# Fitting a nanobody to a DUF1330 protein

The surface this nanobody covers is mostly helical, with contributions from a strand and a loop. It belongs to the target, a DUF1330 domain-containing protein from Eudoraea. Every structure and binding outcome here is computed, with no measurement behind it.

Target sequence: MINKSFMEVNKEHLQALAELPEDQELLMLNLLRYKDRVEETGLTGETAYKQYMMAASPFFEKVDAEIVFFGSPELMLIGPEDQELWDDILLVKYRNAGEFFKMTQAKGYPSELREQSLQDSRLIYCKPHIK

Starting nanobody: EVQLLESGGGEVQPGGSLRLSCAASGFTFGQDTMSWYRQAPGKQREWVSVIMSNGFTLYAESVKGRFTISRDNAKNTLYLQMSSLRAEDTAVYYCARGWLTEDGEPRFSWGQGTLVTVKP

Co-folded model of the target and the binder:
């Protein structure tokens, strides 16, 4: 079975996210697999993703959010390595879903730079069990 | 209005160190993302490092481990500490500020640049 790249948003789940209470913190887990090379620029995917983060930073500074964790998975201690050892994990906390949408739906938000850098990704809403 | 003035460039031997400074004025320095770029002769300007208002930093792979970006909000100054310099680090180095207008459009302000020359 051919493994499909999952870069498209699930619109039904996006609507459910928009309906979360305003006092519900939003933890967004990014699992990132970079392209080897971005054809448009000649950059590695990792370098291109860092450029995306830089371009997005003015928008990120305008919302109530923080980067909780950014790091590279190095060793799969339990689990299959070839499809589940992502290049990087990025965990971002937003005060609520509204802050996330305020950022990502802003005019000029560089979503195309993100898409260009990645071969595959997951974007997962996580509800915290502990603070 | 917004002014960014780089300094600290100069000539250095391979393996040497330099500290670049960028004096900022005309905006609230501690609330904006600040970055360094460089442009070698005949090449496109390339990103070197960024620091966000919360202190989060990123580096280009070519400089990671050798360069350190930092800021002193009391002095409205951005720094780039460069060590283990190589000939390929020769470039004009630019300080940049990233911000959004009231309409939400991204803008970047640039300094004039300071030349770093690493002798072959």
């Amino acid at each position: 079975m051919i493994n499909k790249s999952f870069m498209e948003v699930n619109k039904e789940h996006l609507q459910a996210l928009a309906e979360l209470p305003e006092d519900q913190e939003l933890l967004m887990l990014n699992l990132l697999r970079y392209k080897d090379r971005v054809e448009e620029t000649g950059l590695t995917g990792e370098t291109a993703y860092k450029q995306y983060m830089m371009a997005a930073s003015p928008f990120f500074e305008k919302v109530d959010a923080e980067i909780v964790f950014f790091g590279s998975p190095e060793l799969m201690l339990i689990g299959p390595e070839d499809q589940e050892l992502w290049d990087d994990i990025l965990l971002v906390k937003y005060r609520n879903a509204g802050e996330f949408f305020k950022m990502t739906q802003a005019k000029g938000y560089p979503s195309e730079l993100r898409e260009q850098s990645l071969q595959d990704s997951r974007l997962i809403y996580c509800k915290p069990h502990i603070k | 209005e917004v002014q960014l003035l780089e300094s600290g460039g100069g000539e250095v031997q391979p393996g040497g160190s330099l500290r670049l400074s960028c004096a900022a004025s005309g905006f609230t320095f501690g609330q904006d993302t600040m970055s360094w770029y460089r442009q070698a002769p005949g090449k496109q300007r390339e990103w070197v490092s960024v620091i966000m208002s919360n202190g989060f930093t990123l580096y280009a792979e070519s400089v990671k481990g050798r360069f350190t970006i930092s800021r002193d909000n009391a002095k409205n100054t951005l720094y780039l500490q460069m060590s283990s310099l190589r000939a390929e680090d020769t470039a004009v180095y630019y300080c940049a500020r990233g911000w959004l207008t009231e309409d939400g459009e991204p803008r970047f302000s640039w300094g004039q640049g300071t030349l770093v020359t690493v002798k072959p």

Residues are numbered sequentially along each chain, not by an antibody scheme. Each candidate is made from the incumbent, the best design so far, and compared with it.

## 1. E105Y

Is E105Y a gain or a loss for binding?

Prediction: Seemingly a loss. Neither the starting design nor this CDR3 variant can be placed reliably on the target, so contacts cannot explain why tyrosine fares worse than glutamate. The starting design remains the incumbent.

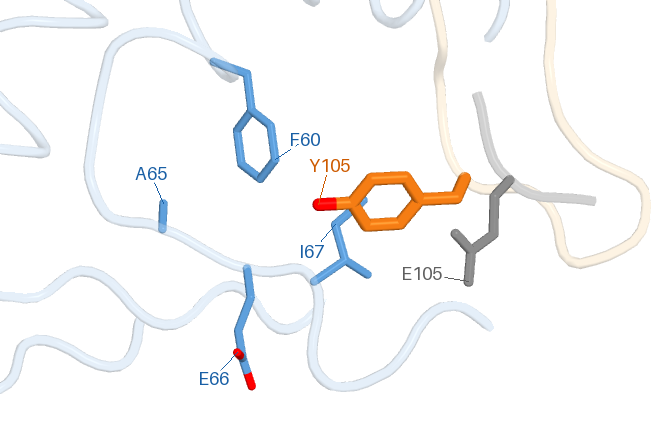
E105Y near target F60, A65, E66 and I67 (blue), with the old side chain gray, the new one orange and the old binder laid onto the new pose. The close-ups each come from a single predicted structure, whose polar contacts are dashed; the text follows the consensus of the predictions, so the two can differ.

## 2. T33V

Would T33V count as an affinity-maturing change?

Prediction: No, it erodes modelled affinity and is dropped. Valine replaces this CDR1 threonine's hydroxyl with a methyl, but neither design docks convincingly, so no lost contact can be identified.

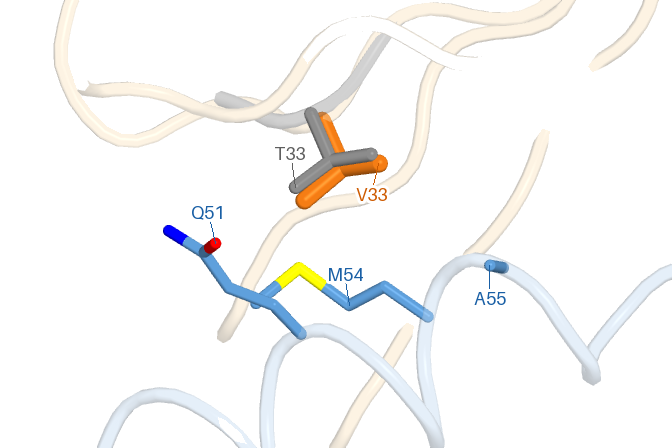
T33V near target Q51, M54 and A55, with the old binder laid onto the new pose.

## 3. G104D

Compared with the incumbent, does G104D improve binding?

Prediction: Yes, computed binding improves greatly, and G104D is carried forward. The binder now has a credible pose, although its D104, in CDR3, only grazes target F59 and K107. Aspartate may restrain the loop or complement nearby positive charge, but such light contacts do not explain so large a gain.

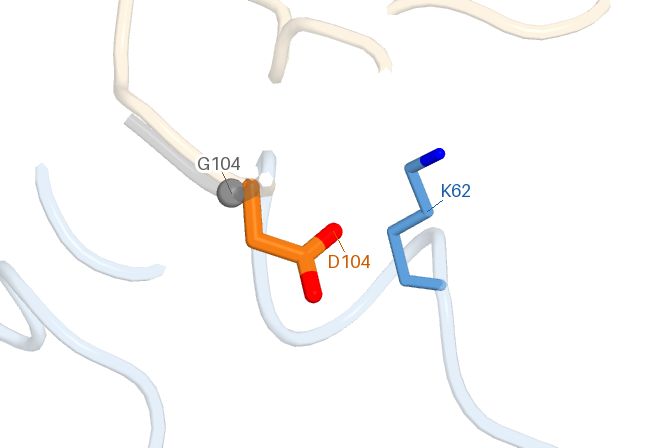
G104D shown with target K62.

## 4. L100W

True or false: L100W would outperform the incumbent.

Prediction: False, it is expected to underperform badly. Binder L100, in CDR3, rests against target P58, F59 and K62, whereas the tryptophan variant has no dependable pose. The double ring is probably too bulky for this spot, and leucine stays.

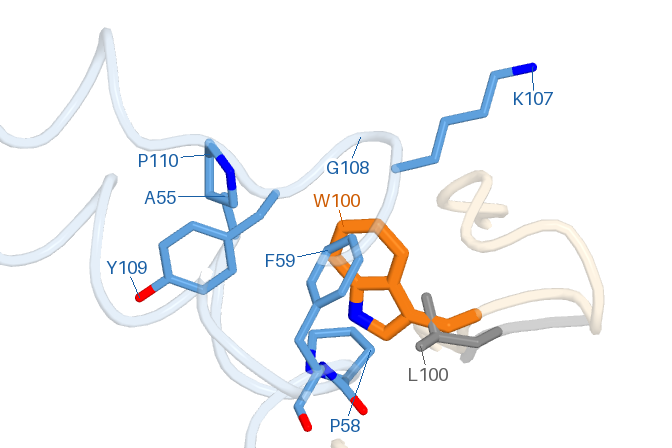
L100W laid onto the earlier pose, near target residues including P58, F59 and K107.

## 5. E105R

Does E105R hurt binding?

Prediction: Yes, it severely hurts modelled binding and is discarded. Binder E105 lightly touches target K107; with arginine, the binder's placement becomes uncertain. Repulsion from that lysine is plausible, and since tyrosine also loses here, the negative charge itself may be useful.

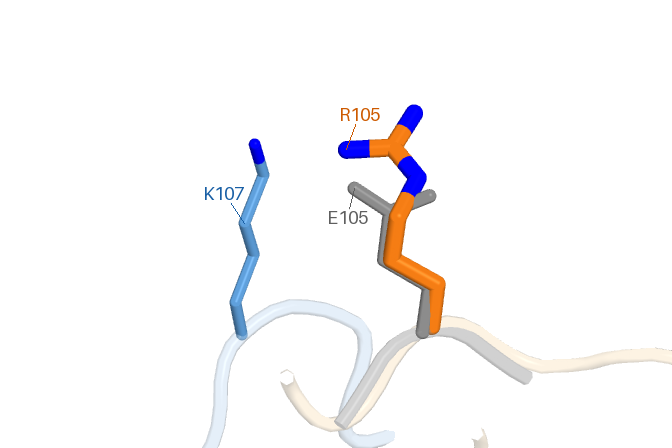
E105R laid onto the earlier pose, beside target K107.

## 6. N54S

Does N54S represent a gain or a loss for binding?

Prediction: Seemingly a gain, and it joins G104D in the incumbent. In CDR2, binder N54 brushes target F60, while serine makes no consistent contact. Nearby, binder M52 gains packing against target I67, so the smaller residue may help indirectly by letting the loop settle.

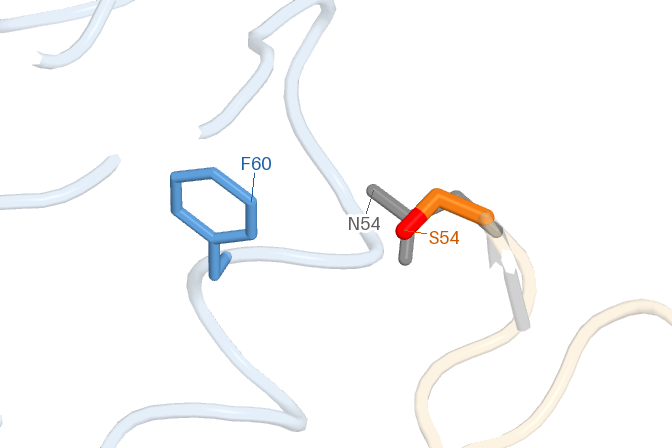
N54S shown with target F60.

## 7. F56L

Would F56L mature the binder's affinity?

Prediction: No, it sharply erodes predicted affinity, so phenylalanine stays. Binder F56, in CDR2, lies against target M53 and I67; with leucine, no reliable pose emerges. Both side chains are hydrophobic, which suggests that this patch needs the ring's reach or flat face.

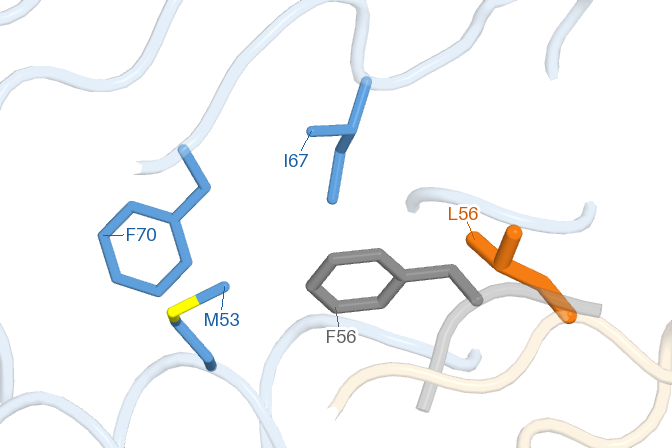
F56L shown with target M53, I67 and F70.

## 8. D32P

Does the D32P candidate bind better than the incumbent?

Prediction: No, computed binding declines steeply, and the change is dropped. Either residue at this CDR1 position only skims target E61. Elsewhere, binder M52 loses its packing against target S57 and F60, and binder S53 loses its backbone hydrogen bond to target E61. Proline's constrained backbone may disturb neighbouring CDR2.

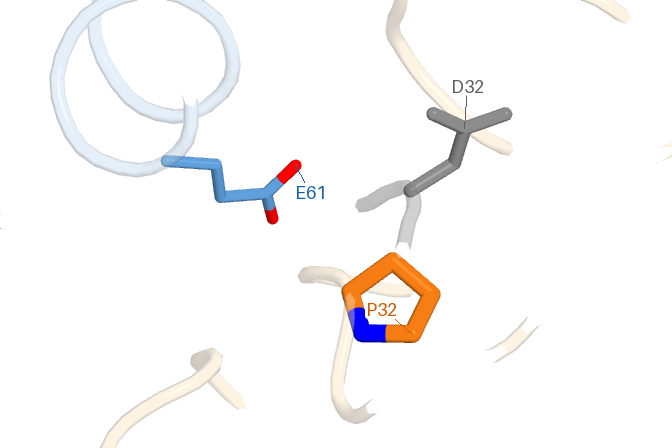
D32P shown with target E61.

## 9. T33S

True or false: T33S would beat the incumbent at binding.

Prediction: False, the two are expected to tie, and threonine stays. Binder T33 hydrogen-bonds to target S57 and E61 and also packs against S57. Serine keeps only the bond to S57. Given valine's earlier loss, albeit without a settled pose, the hydroxyl seems to matter more than the methyl.

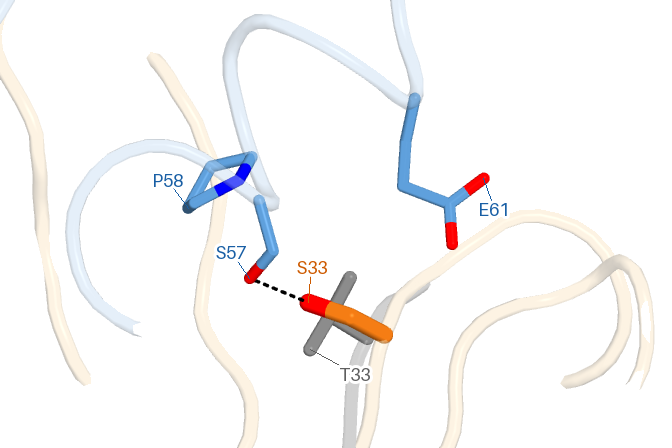
T33S shown with target S57, P58 and E61.

## 10. Q31K

Does Q31K harm binding?

Prediction: No, modelled binding is essentially unchanged, and the incumbent stands. Glutamine and lysine at this CDR1 position both make only glancing contact with target E61, so the added positive charge apparently finds no firm partner.

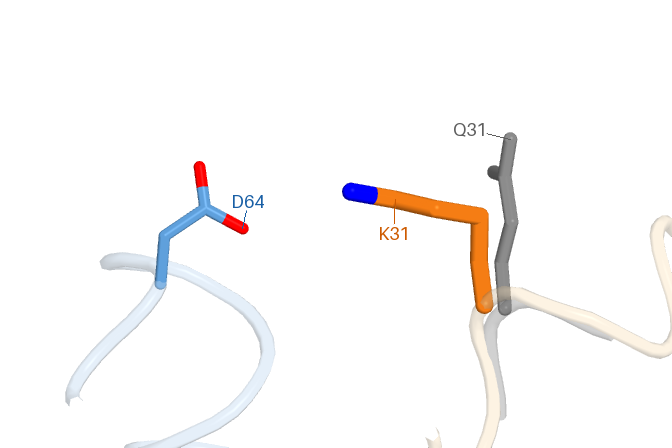
Q31K shown with target D64.

## 11. G98I

Is G98I a gain or a loss for binding?

Prediction: Seemingly a gain, carried forward with N54S and G104D. Binder G98, in CDR3, scarcely reaches target P58, whereas isoleucine presses against target M54 and P58. The branched hydrocarbon probably fills space over a nonpolar part of the helical surface.

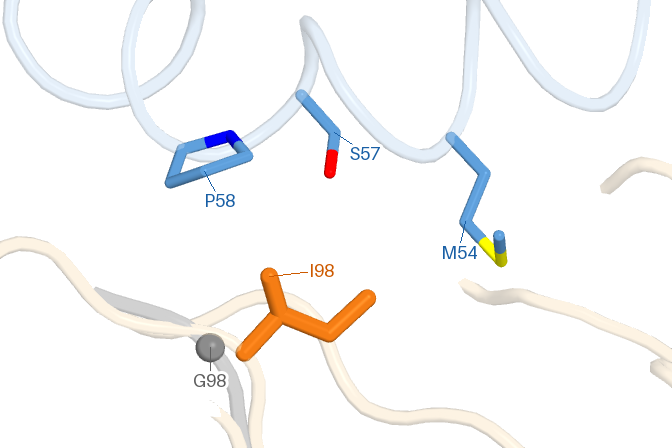
G98I shown with target M54, S57 and P58.

## 12. F56L

With G98I in place, would F56L be an affinity-maturing change?

Prediction: No, it again erodes computed affinity and is set aside. Binder F56 now nestles against target M53, I67 and F70, while leucine merely brushes the first two. Binder M52 trades target F60 and I67 for M53, and binder W47 gains target Q51. These new contacts apparently cannot make up for the lost packing.

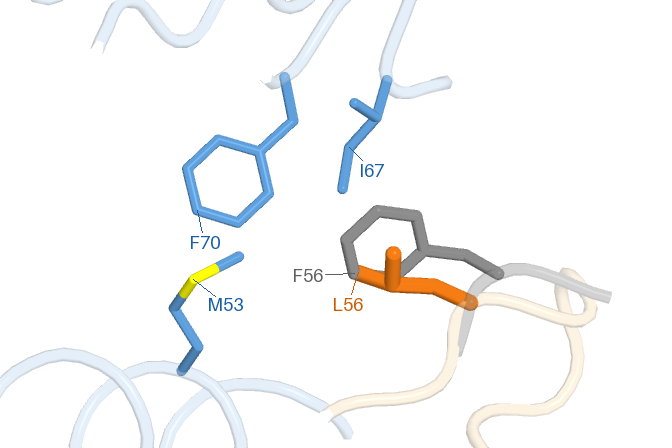
F56L beside target M53, I67 and F70.

## 13. T101D

Relative to the incumbent, does T101D improve binding?

Prediction: No, predicted binding is on a par, so threonine stays. Neither residue at this CDR3 position keeps contact with the target, which may be why the added charge matters so little.

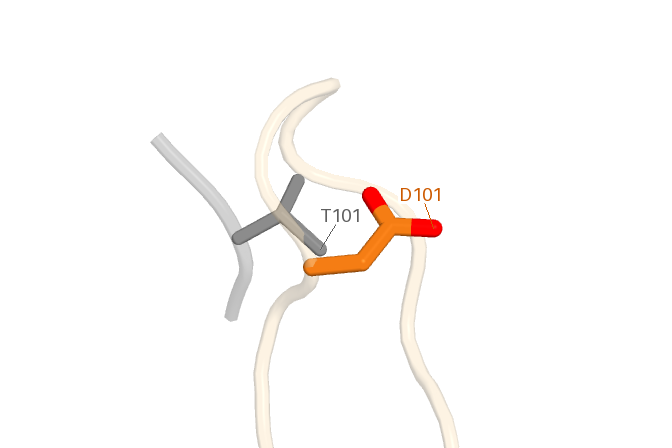
T101D, with no target residue close enough to draw.

## 14. P106L

True or false: P106L would outperform the incumbent.

Prediction: False, a tie is expected, and proline remains. In CDR3, binder P106 grazes target F59 and G108, while leucine sits against target A55 and P58. Binder W47 also gains packing with target Q51, but binder M52 and L100 lose theirs with target F60 and K62, respectively. The gains and losses plausibly cancel.

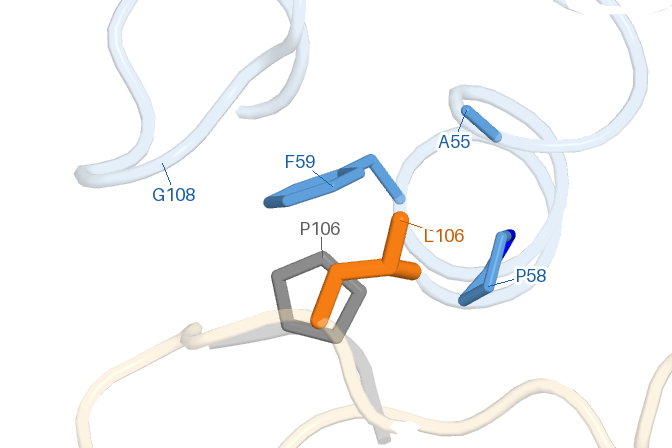
P106L shown with target A55, P58, F59 and G108.

## 15. D104L

Does D104L hurt binding?

Prediction: Yes, it badly hurts modelled binding, so aspartate stays. In the incumbent, binder D104 forms a salt bridge with target K62 and rests against target A106. Leucine cannot pair with a charge and only skims target F59, A106, K107 and G108. Glycine also fares far worse than aspartate, suggesting that the carboxylate matters, although the bridge is not evident in candidate 3.

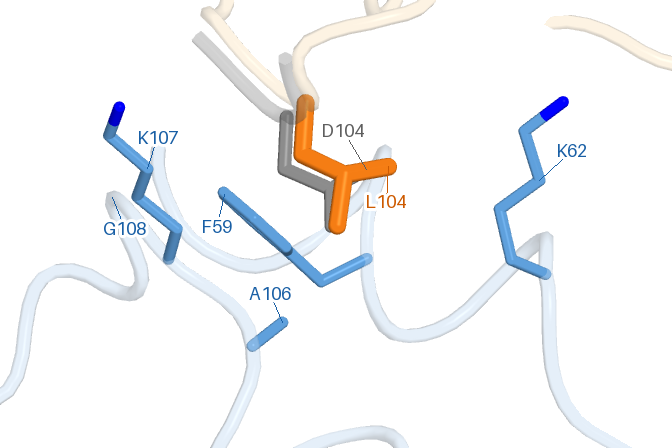
D104L shown with target F59, K62, A106, K107 and G108.

## What this target wants

The best design is N54S+G98I+G104D, which has a confidently modelled interface and is predicted to bind far better than the start.

Final sequence: EVQLLESGGGEVQPGGSLRLSCAASGFTFGQDTMSWYRQAPGKQREWVSVIMSSGFTLYAESVKGRFTISRDNAKNTLYLQMSSLRAEDTAVYYCARIWLTEDDEPRFSWGQGTLVTVKP

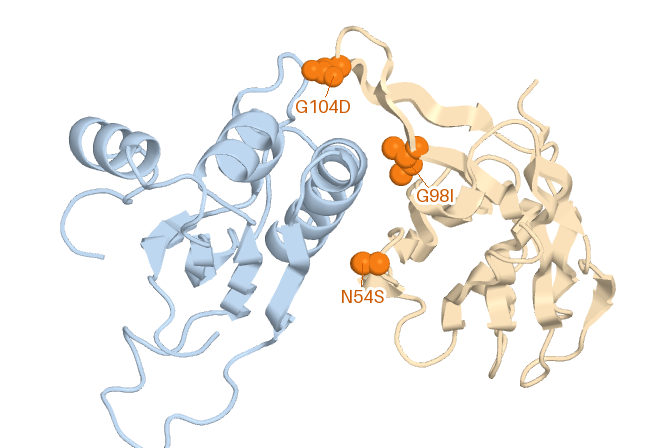
The whole final complex, with the target pale blue, the binder pale orange and the side chains of N54S+G98I+G104D as orange spheres.

The predictions favor well-fitted hydrophobic side chains: aromatic binder F56 against target M53, I67 and F70; branched binder I98 against target M54 and P58; and medium-sized binder L100 against target P58, F59 and K62. Binder Y37, W47, M52 and L58 add packing, though no candidate tests them directly.

Among polar positions, they favor an acidic binder residue 104 facing target K62, glutamate at binder 105, a hydroxyl at binder 33 for target S57, and serine over asparagine at binder 54. Binder S53 and Y59 supply backbone hydrogen bonds to target E61 and K50, respectively.

In the binder, the predictions argue against proline at 32, valine at 33, leucine at 56, tryptophan at 100, and giving up the negative charge at 104 or 105.